Student: The target is a bacterial single-stranded DNA-binding protein, with this sequence: MNSVSLTGYLVANIESTEKGFVNFLLIAPRSASPGGTPRTDAIPCSCSGSEAAFAKAYLKKGSNIKVTGSIRVYGKEWCVNVNKISIGT

The starting antibody Fv, numbered sequentially along each chain, is: VH: QVQLVQSGAEVKKPGSSVKVSCKASGGTSDDYAIGWVRQAPGQGLEWVGSVVPIYDLINYARKFQGRVTITADKSSNIAYMELTSLRFEDTAVYYCARNTEDTPSPSEFLRWLIFEVWGQGTTVTVSS VL: QSALTQPPSASGSPGQSVTISCTGTYNDNIDLNYVSWYQQHAGKVPKLMIFEVDKRPSGVPDRFSGSKSGNTASLTVSGLQAEDEADYYCSSTPFMRLSLVFGGGTKLTVL

The two are predicted to dock like this:
């Protein structure tokens, strides 16, 4: 099983860097102890096809979203290969 | 005009710790990163890690993972870098550096990796 | 070993042009679209000269220019002047990461 489900927000507008691909960082807050300082992770995400078109059309800095997908590894790096994006409020 | 002022020079023994501060003044945005870069005598620049205070987003170079802690106090605009288990090869000038809000770029996620303003440096000497 | 390789030295005479290279190595997924260049005079703090391959911050002379081709970024200093004598560092990042790598540096000598 290689499955990821994350919620978070964007800190930058969508930028298309490859033909047919959209890459973005998802800022995922971690749980903290009550009264503790929250921490976050910057999760690299990549999508193509209809999800890339959706991202370019509707996502911007500050968007709250849910992504589902899988971990893809290449060399010493990794990303979430996104297969579904859902916008939150 | 953003300015970065660092704490003074430190002389430390091997196995001890050092904590360097970096106070930011000026600037109009809280969406910035403080990066830490060191330079050993006669050597090149080496990225240690960075913090983005408003997101509490912290990244370390793999070489320093486990020995470095980078924090920021948003209320005082002071960032800290603490390096533990000091070795002789940790002798270096430690700089803090940051981006400014005036960087024109469509690549907004990279704004935090462009070091436009540098602190004066803090010399850390590890000797017995 | 750094994932960005620079020649250790470069030289030129006043008025000439010098090009310093910065090459990605070891399949570390370095994204040369995000290359920056820093100048450091002896005993001074580094100064940003170029970001995002070819963009100059305000106050940097236009005789400093950047480019890339393939897996190599380049800094070109034209109309070389004595004050250009300094160390030059490239930097970039692995693809889609908030981490930074510096090249080993190039000492530019003005003859």
């Amino acid at each position: 099983m290689n499955s990821v489900s994350l919620t978070g927000y964007l800190v930058a507008n969508i930028e298309s860097t490859e033909k047919g691909f959209v890459n973005f960082l998802l800022i995922a807050p971690r749980s903290a102890s009550p009264g503790g300082t929250p921490r976050t992770d910057a999760i690299p995400c990549s999508c193509s096809g209809s999800e890339a078109a959706f991202a370019k059309a509707y996502l911007k800095k500050g968007s709250n979203i849910k992504v589902t997908g899988s971990i893809r590894v290449y060399g010493k790096e990794w990303c979430v290969n996104v297969n579904k994006i859902s916008i939150g409020t | 005009q953003v300015q970065l002022v660092q704490s003074g020079a430190e002389v430390k023994k091997p196995g001890s710790s050092v904590k360097v501060s970096c106070k930011a003044s000026g600037g109009t945005s809280d969406d910035y990163a403080i990066g830490w870069v060191r330079q050993a005598p006669g050597q090149g620049l080496e990225w240690v890690g960075s913090v983005v205070p408003i997101y509490d987003l912290i990244n370390y170079a793999r070489k320093f993972q486990g020995r470095v802690t980078i924090t920021a106090d948003k209320s005082s605009n002071i960032a800290y870098m603490e390096l533990t288990s000091l070795r002789f090869e940790d002798t270096a000038v430690y700089y803090c550096a940051r981006n400014t809000e005036d960087t024109p770029s469509p690549s907004e996620f990279l704004r935090w990796l462009i070091f436009e303003v540098w602190g004066q440096g803090t010399t850390v000497t590890v000797s017995s | 070993q750094s994932a960005l390789t620079q020649p250790p030295s470069a030289s030129g005479s006043p008025g000439q042009s010098v090009t310093i290279s910065c090459t990605g190595t070891y399949n570390d997924n370095i994204d040369l679209n995000y290359v920056s260049w820093y100048q450091q005079h002896a005993g001074k703090v580094p100064k940003l000269m170029i970001f995002e391959v070819d963009k100059r911050p305000s106050g940097v002379p236009d005789r400093f220019s950047g480019s890339k081709s393939g897996n190599t970024a380049s800094l070109t200093v034209s109309g070389l002047q004595a004050e250009d004598e300094a160390d030059y560092y490239c930097s970039s990042t692995p693809f889609m990461r908030l981490s930074l790598v510096f090249g080993g540096g190039t000492k530019l000598t003005v003859l």

All structures and effects on binding here are computed, not measured.

How does the first candidate fare, with heavy-chain E108F and light-chain R97M?

Tutor: It ranks far worse. In the parent, heavy-chain E108 in CDR-H3 rests on target A12. Light-chain R97 in CDR-L3 packs against target P44 and E77, forms a salt bridge with E77 and hydrogen-bonds to the W78 backbone. Methionine cannot supply those polar bonds, but the candidate has no reliable placement, and either mutation could be responsible.

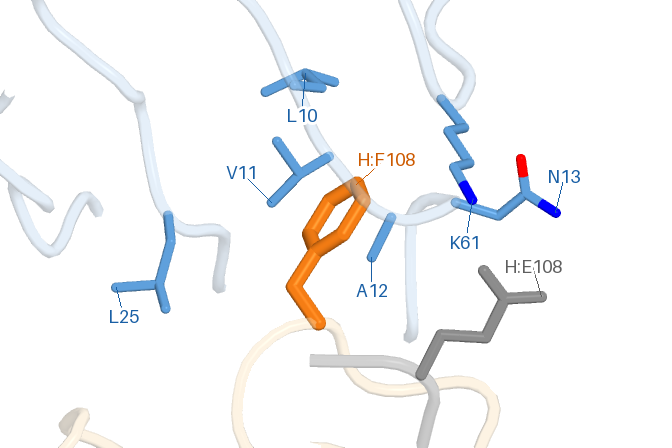
Heavy-chain E108F is laid onto the parent's pose near target V11, A12 and K61, with the old side chain gray, the new one orange and the target blue. These views use one predicted model apiece and draw its polar contacts as dashes; only those that persist from model to model count as bonds in the text.

Student: What about heavy-chain L57E with heavy-chain S107N?

Tutor: That pair is expected to hurt badly. L57 in CDR-H2 lies against target D41 and A42, while S107 in CDR-H3 hydrogen-bonds to target E15. A glutamate beside D41 may be repelled, though no dependable pose emerges to check this.

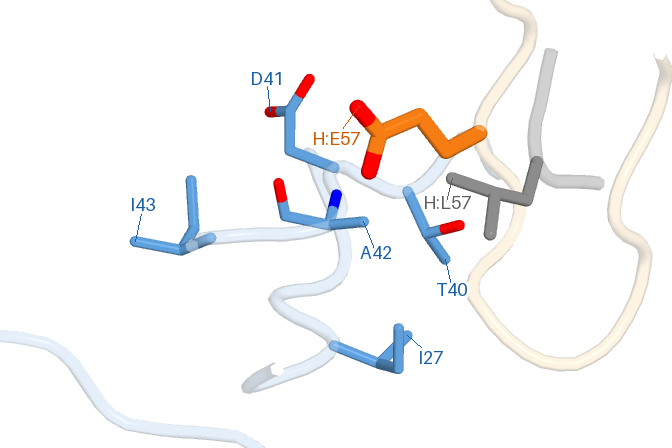
Heavy-chain L57E is overlaid on the parent's pose beside target D41 and A42.

Student: And heavy-chain Y55I together with heavy-chain R111V?

Tutor: The ranking falls sharply. Y55 in CDR-H2 covers target Y9 and V11 and makes a backbone hydrogen bond to T40. R111 in CDR-H3 bonds to the target's V11 backbone, despite sitting near the like-charged K61. Shorter, branched side chains may not reach this patch, but the new arrangement is uncertain.

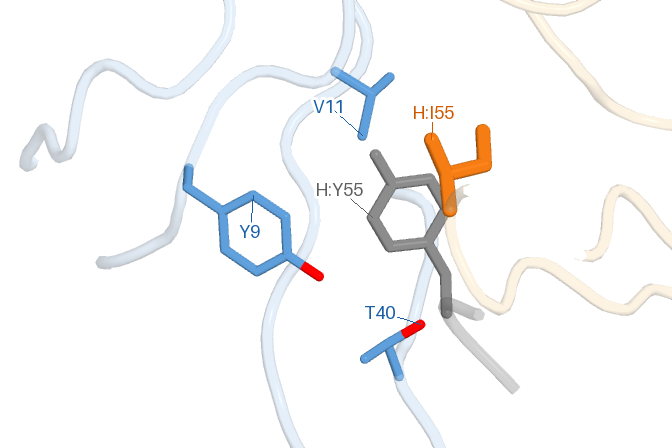
Heavy-chain Y55I appears with target Y9, V11 and T40.

Student: What does light-chain F95E do alone?

Tutor: It ranks much worse, and the antibody no longer settles into a clear position. F95 in CDR-L3 packs against target Y74 in the parent. Exchanging that ring for a charged carboxylate probably removes useful nonpolar contact and puts a group that favors water in its place.

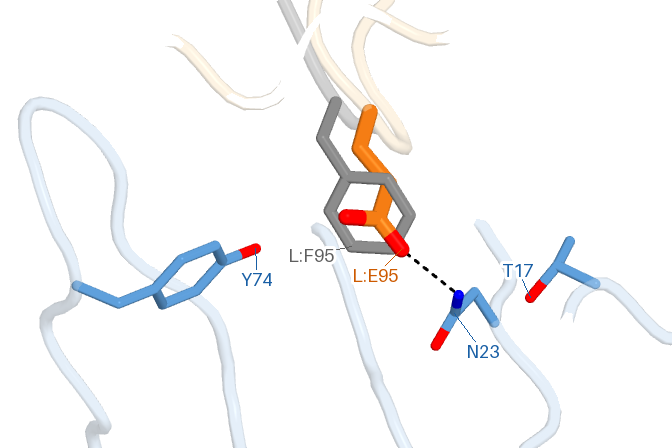
Light-chain F95E is shown near target T17, N23 and Y74.

Student: How about light-chain R97N?

Tutor: This is expected to hurt, and it too lacks a trustworthy pose. Asparagine is short and neutral, so it cannot form the salt bridge with target E77 and may not reach P44 or the W78 backbone. I infer that arginine's length and charge both suit this spot.

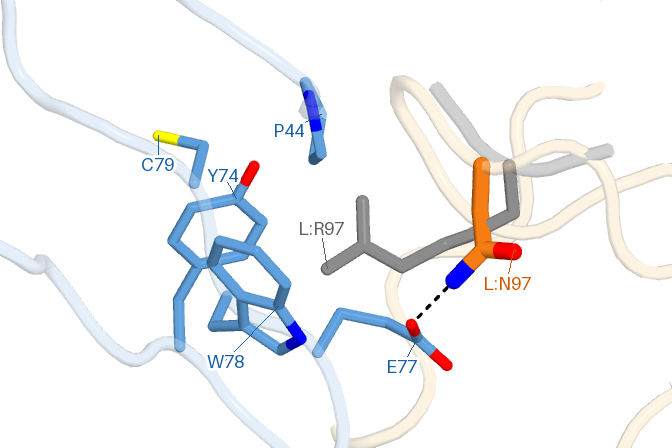
Light-chain R97N sits among target P44, E77 and W78.

Student: Does heavy-chain S107T change anything?

Tutor: It ranks about level with the parent, which stays. Threonine packs against target E15 where serine made a hydrogen bond. Elsewhere, light-chain D28 gains contact with target K76, while light-chain F95 and M96 lose target Y74 and P44, respectively. The serine's bond seems replaceable.

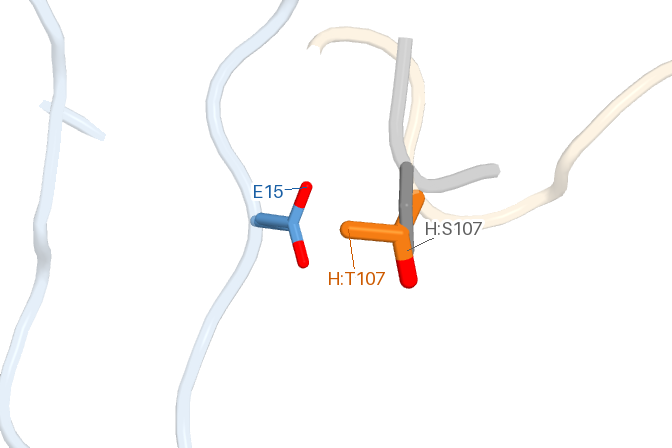
Heavy-chain S107T is drawn beside target E15.

Student: What happens with light-chain S99Y?

Tutor: It ranks better and becomes the parent. S99 in CDR-L3 has no lasting contact with the target, whereas tyrosine hydrogen-bonds to target E77. The longer side chain presumably carries a hydroxyl across a gap that serine cannot span.

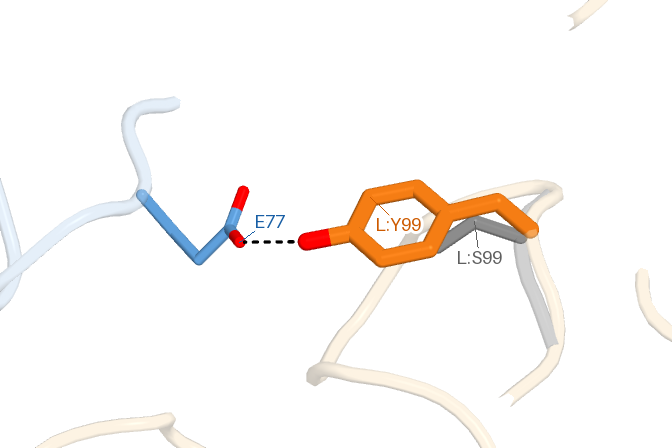
Light-chain S99Y is shown with target E77.

Student: Then heavy-chain S107A with light-chain Y99G?

Tutor: Together they are expected to hurt. Alanine only grazes target E15, and glycine gives up the bond to target E77. Heavy-chain D56 and R111 also lose their bonds to the target backbone at T40 and V11. The earlier single mutations make the missing tyrosine the likelier cause, but this candidate cannot separate the two.

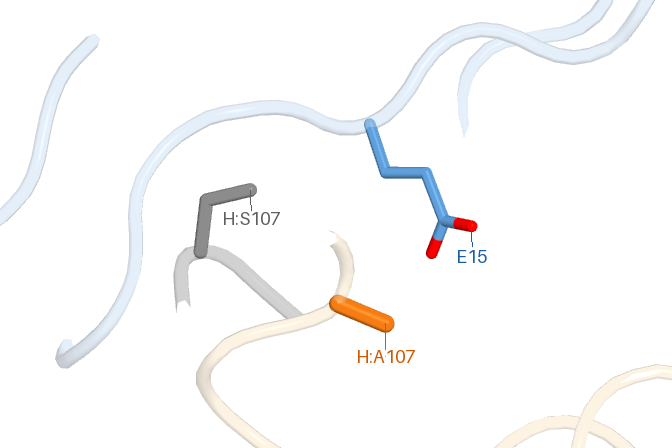
Heavy-chain S107A appears near target E15, with the parent laid onto the new pose.

Student: What about light-chain L32Y, in CDR-L1?

Tutor: It ranks worse, although neither side chain steadily touches the target. The losses lie elsewhere: heavy-chain D56's backbone bond to target T40, light-chain D28's salt bridge with target K76, and light-chain N29's packing on target E77. The bulkier ring may shift the loops, but local contacts don't explain the result.

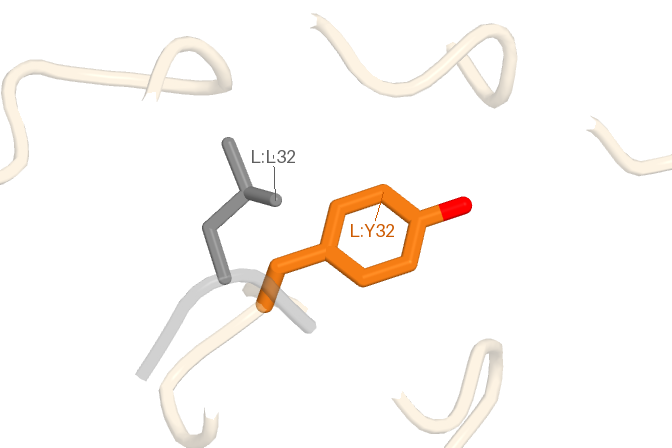
Light-chain L32Y is shown with the parent laid onto the new pose and no target residue close enough to draw.

Student: How do heavy-chain D31S and heavy-chain L57Y fare?

Tutor: They are expected to hurt greatly, and leave the pose unresolved. D31 in CDR-H1 forms a salt bridge with target K61, which serine cannot do. Tyrosine may also be too large for leucine's place against target D41 and A42. Either could account for the drop.

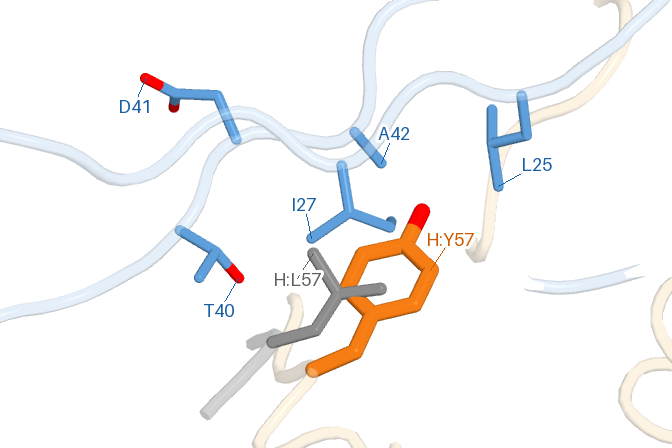
Heavy-chain L57Y is drawn near target I27, D41 and A42.

Student: And heavy-chain Y55R with light-chain M96V?

Tutor: This candidate ranks far below the parent, with no convincing placement. Arginine brings a charge to where Y55 covers target Y9 and V11. Valine shortens M96 in CDR-L3, which lies across target N23, P44 and C45. Both plausibly spoil packing, in unknown shares.

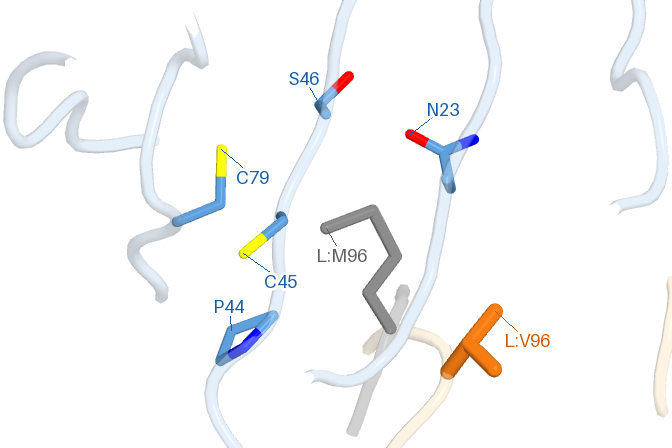
Light-chain M96V is overlaid on the parent's pose near target N23, P44 and C45.

Student: What comes of heavy-chain F109L with light-chain D54S?

Tutor: The pair is expected to help, and both mutations carry forward. In CDR-H3, F109 touches target L25, while leucine touches both L25 and A12, perhaps fitting that nonpolar patch more snugly. Heavy-chain P106 also gains a backbone hydrogen bond to target K61. Light-chain position 54 in CDR-L2 has no steady target contact either way, though an indirect contribution remains possible.

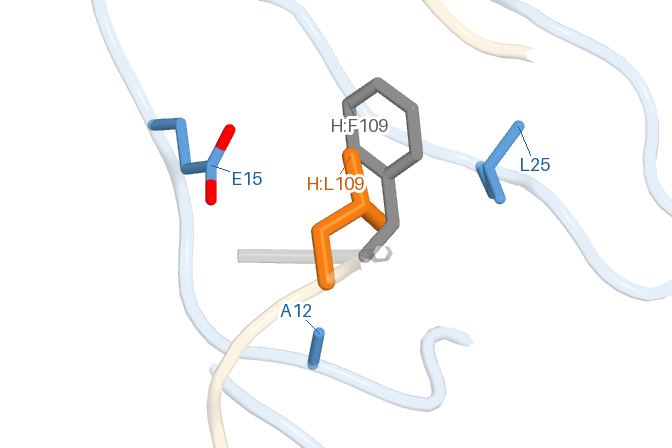
Heavy-chain F109L appears with target A12, E15 and L25.

Student: Suppose we take heavy-chain L109G and light-chain N29W?

Tutor: That ranks worse. Glycine merely brushes target V11, A12 and L25, and heavy-chain P106 and S107 lose their contacts with target K61 and N13. In CDR-L1, tryptophan trades N29's packing on target E77 for Y74 and G75, and bonds to the Y74 backbone. The lost leucine may outweigh those additions, but neither mutation is isolated.

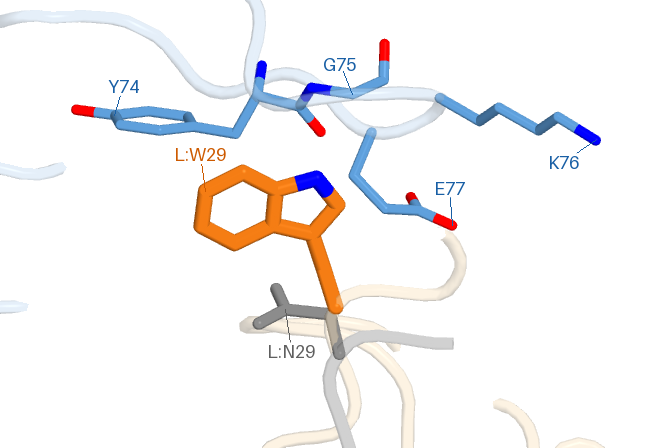
Light-chain N29W is shown beside target Y74, G75 and E77.

Student: What about heavy-chain R111F combined with light-chain R97N?

Tutor: It ranks much worse, and its position on the target is unclear. Phenylalanine's side chain cannot hydrogen-bond to the target's V11 backbone, and asparagine again forfeits the salt bridge with target E77. Since R97N is unfavorable alone in an earlier parent, we learn little about R111 itself.

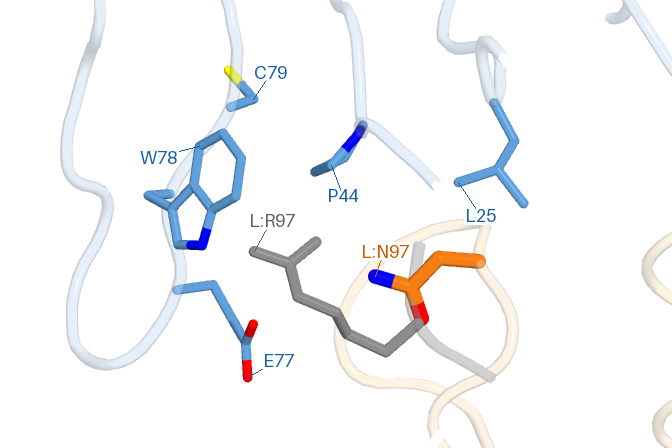
Light-chain R97N is drawn near target P44, E77 and W78.

Student: How about heavy-chain D56I and light-chain F95Y?

Tutor: This candidate ranks better and takes over as the parent. In CDR-H2, isoleucine keeps D56's packing on target R39 and its backbone bond with T40, and also reaches T37. Light-chain F95 now lies against target N23, and tyrosine keeps that contact while adding a hydrogen bond. Either could explain the gain.

Nearby, heavy-chain I58 gains a backbone bond to target R39. CDR-H3 changes its contacts too: E108 forms a salt bridge with target K61, while P106 and S107 let go of target K61 and N13.

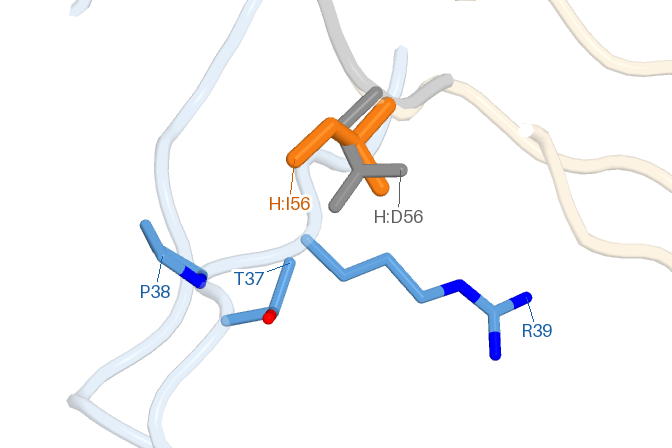
Heavy-chain D56I is shown against target T37, P38 and R39.

Student: What does light-chain L98F do?

Tutor: It is expected to hurt. L98 in CDR-L3 rests on target L25, but phenylalanine makes no stable contact. Light-chain M96 picks up L25 instead, and heavy-chain E108 loses its salt bridge with target K61. The rigid ring probably fits this space poorly, despite also being nonpolar.

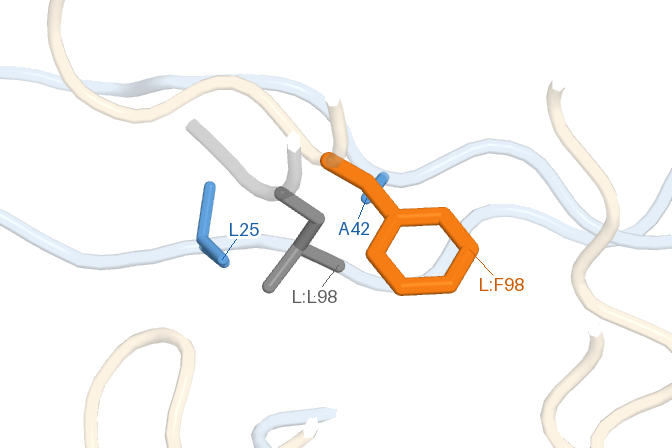
Light-chain L98F appears near target L25 and A42.

Student: And heavy-chain I58P with light-chain Y95W?

Tutor: They rank far worse. Proline, which has no backbone NH to donate, loses the hydrogen bond to target R39 and hardly touches it. Heavy-chain I56 loses its packing there too. Tryptophan spreads over target N23, S46 and C79 but drops the hydrogen bond to N23. The wider contact apparently fails to offset these losses.

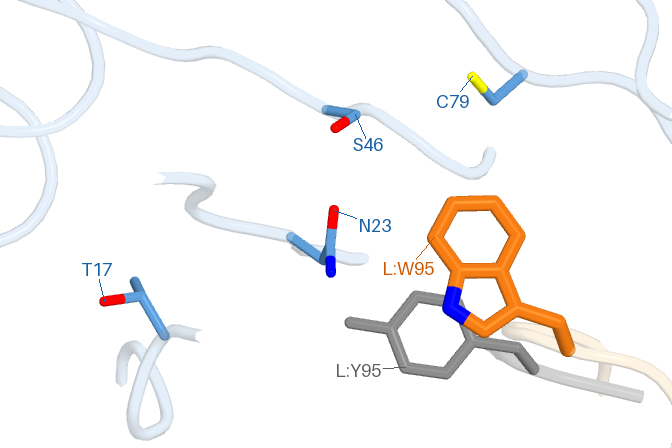
Light-chain Y95W is drawn with target N23, S46 and C79.

Student: What about heavy-chain D31T with heavy-chain I58F?

Tutor: Those are expected to hurt severely. Threonine loses the salt bridge with target K61 and has no regular contact. Phenylalanine still packs on target R39, but without the backbone bond. Heavy-chain I56 gains a backbone bond to target T40, and heavy-chain R111 is no longer close to K61's like charge, yet neither appears to compensate.

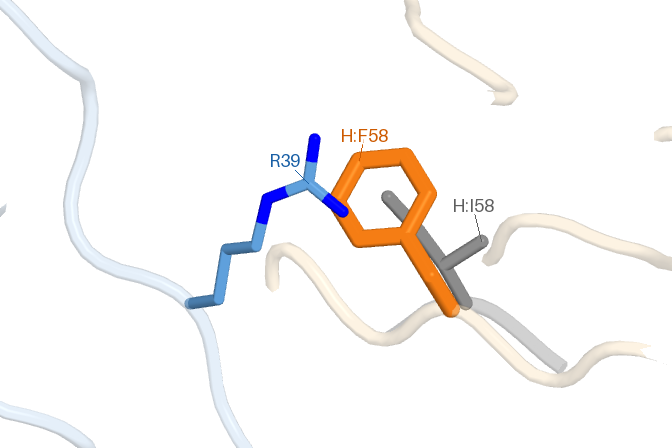
Heavy-chain I58F is shown beside target R39.

Student: Which design is best overall?

Tutor: The one carrying heavy-chain D56I and F109L with light-chain D54S, F95Y and S99Y. It ranks far better than the start, and its interface is predicted with confidence. Its sequence is: VH: QVQLVQSGAEVKKPGSSVKVSCKASGGTSDDYAIGWVRQAPGQGLEWVGSVVPIYILINYARKFQGRVTITADKSSNIAYMELTSLRFEDTAVYYCARNTEDTPSPSELLRWLIFEVWGQGTTVTVSS VL: QSALTQPPSASGSPGQSVTISCTGTYNDNIDLNYVSWYQQHAGKVPKLMIFEVSKRPSGVPDRFSGSKSGNTASLTVSGLQAEDEADYYCSSTPYMRLYLVFGGGTKLTVL

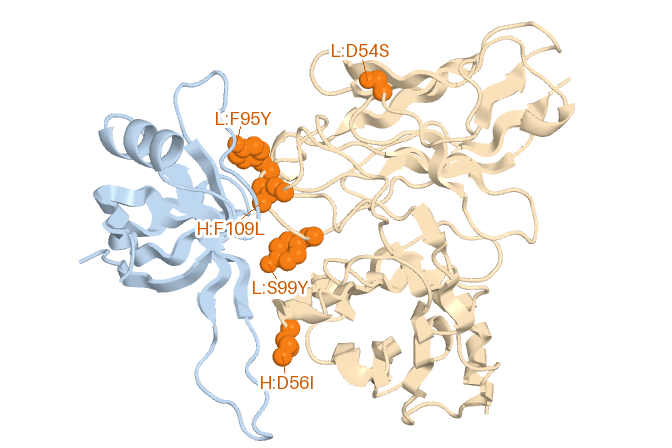
The final complex has the target in pale blue, the antibody in pale orange and the mutated side chains as orange spheres.

Student: So what does this target want from a binder?

Tutor: The predictions favor close nonpolar packing bordered by well-placed polar groups. Heavy-chain Y55 and W112 cover target V11, while heavy-chain L109 and light-chain L98 put leucines against target L25. Heavy-chain I56, L57 and I58 run along the target from T37 to A42, combining aliphatic packing with backbone hydrogen bonds.

Target K61 pairs with the acidic heavy-chain D31 and E108, and target K76 with light-chain D28. Target E77 favors a long, positive partner in light-chain R97. Tyrosine at light-chain 99 is favored too, although its bond to E77 is not among the final design's steady contacts. Target N23 suits an aromatic ring bearing a hydroxyl at light-chain 95, with M96 alongside.

The clearest things to avoid come from single light-chain mutations: an acid at 95, a short neutral residue at 97, and larger rings at 32 or 98. Paired mutations give less certain warnings on the heavy chain, against removing the acid at 31, shrinking 109 to glycine, or replacing Y55, L57, I58 or R111.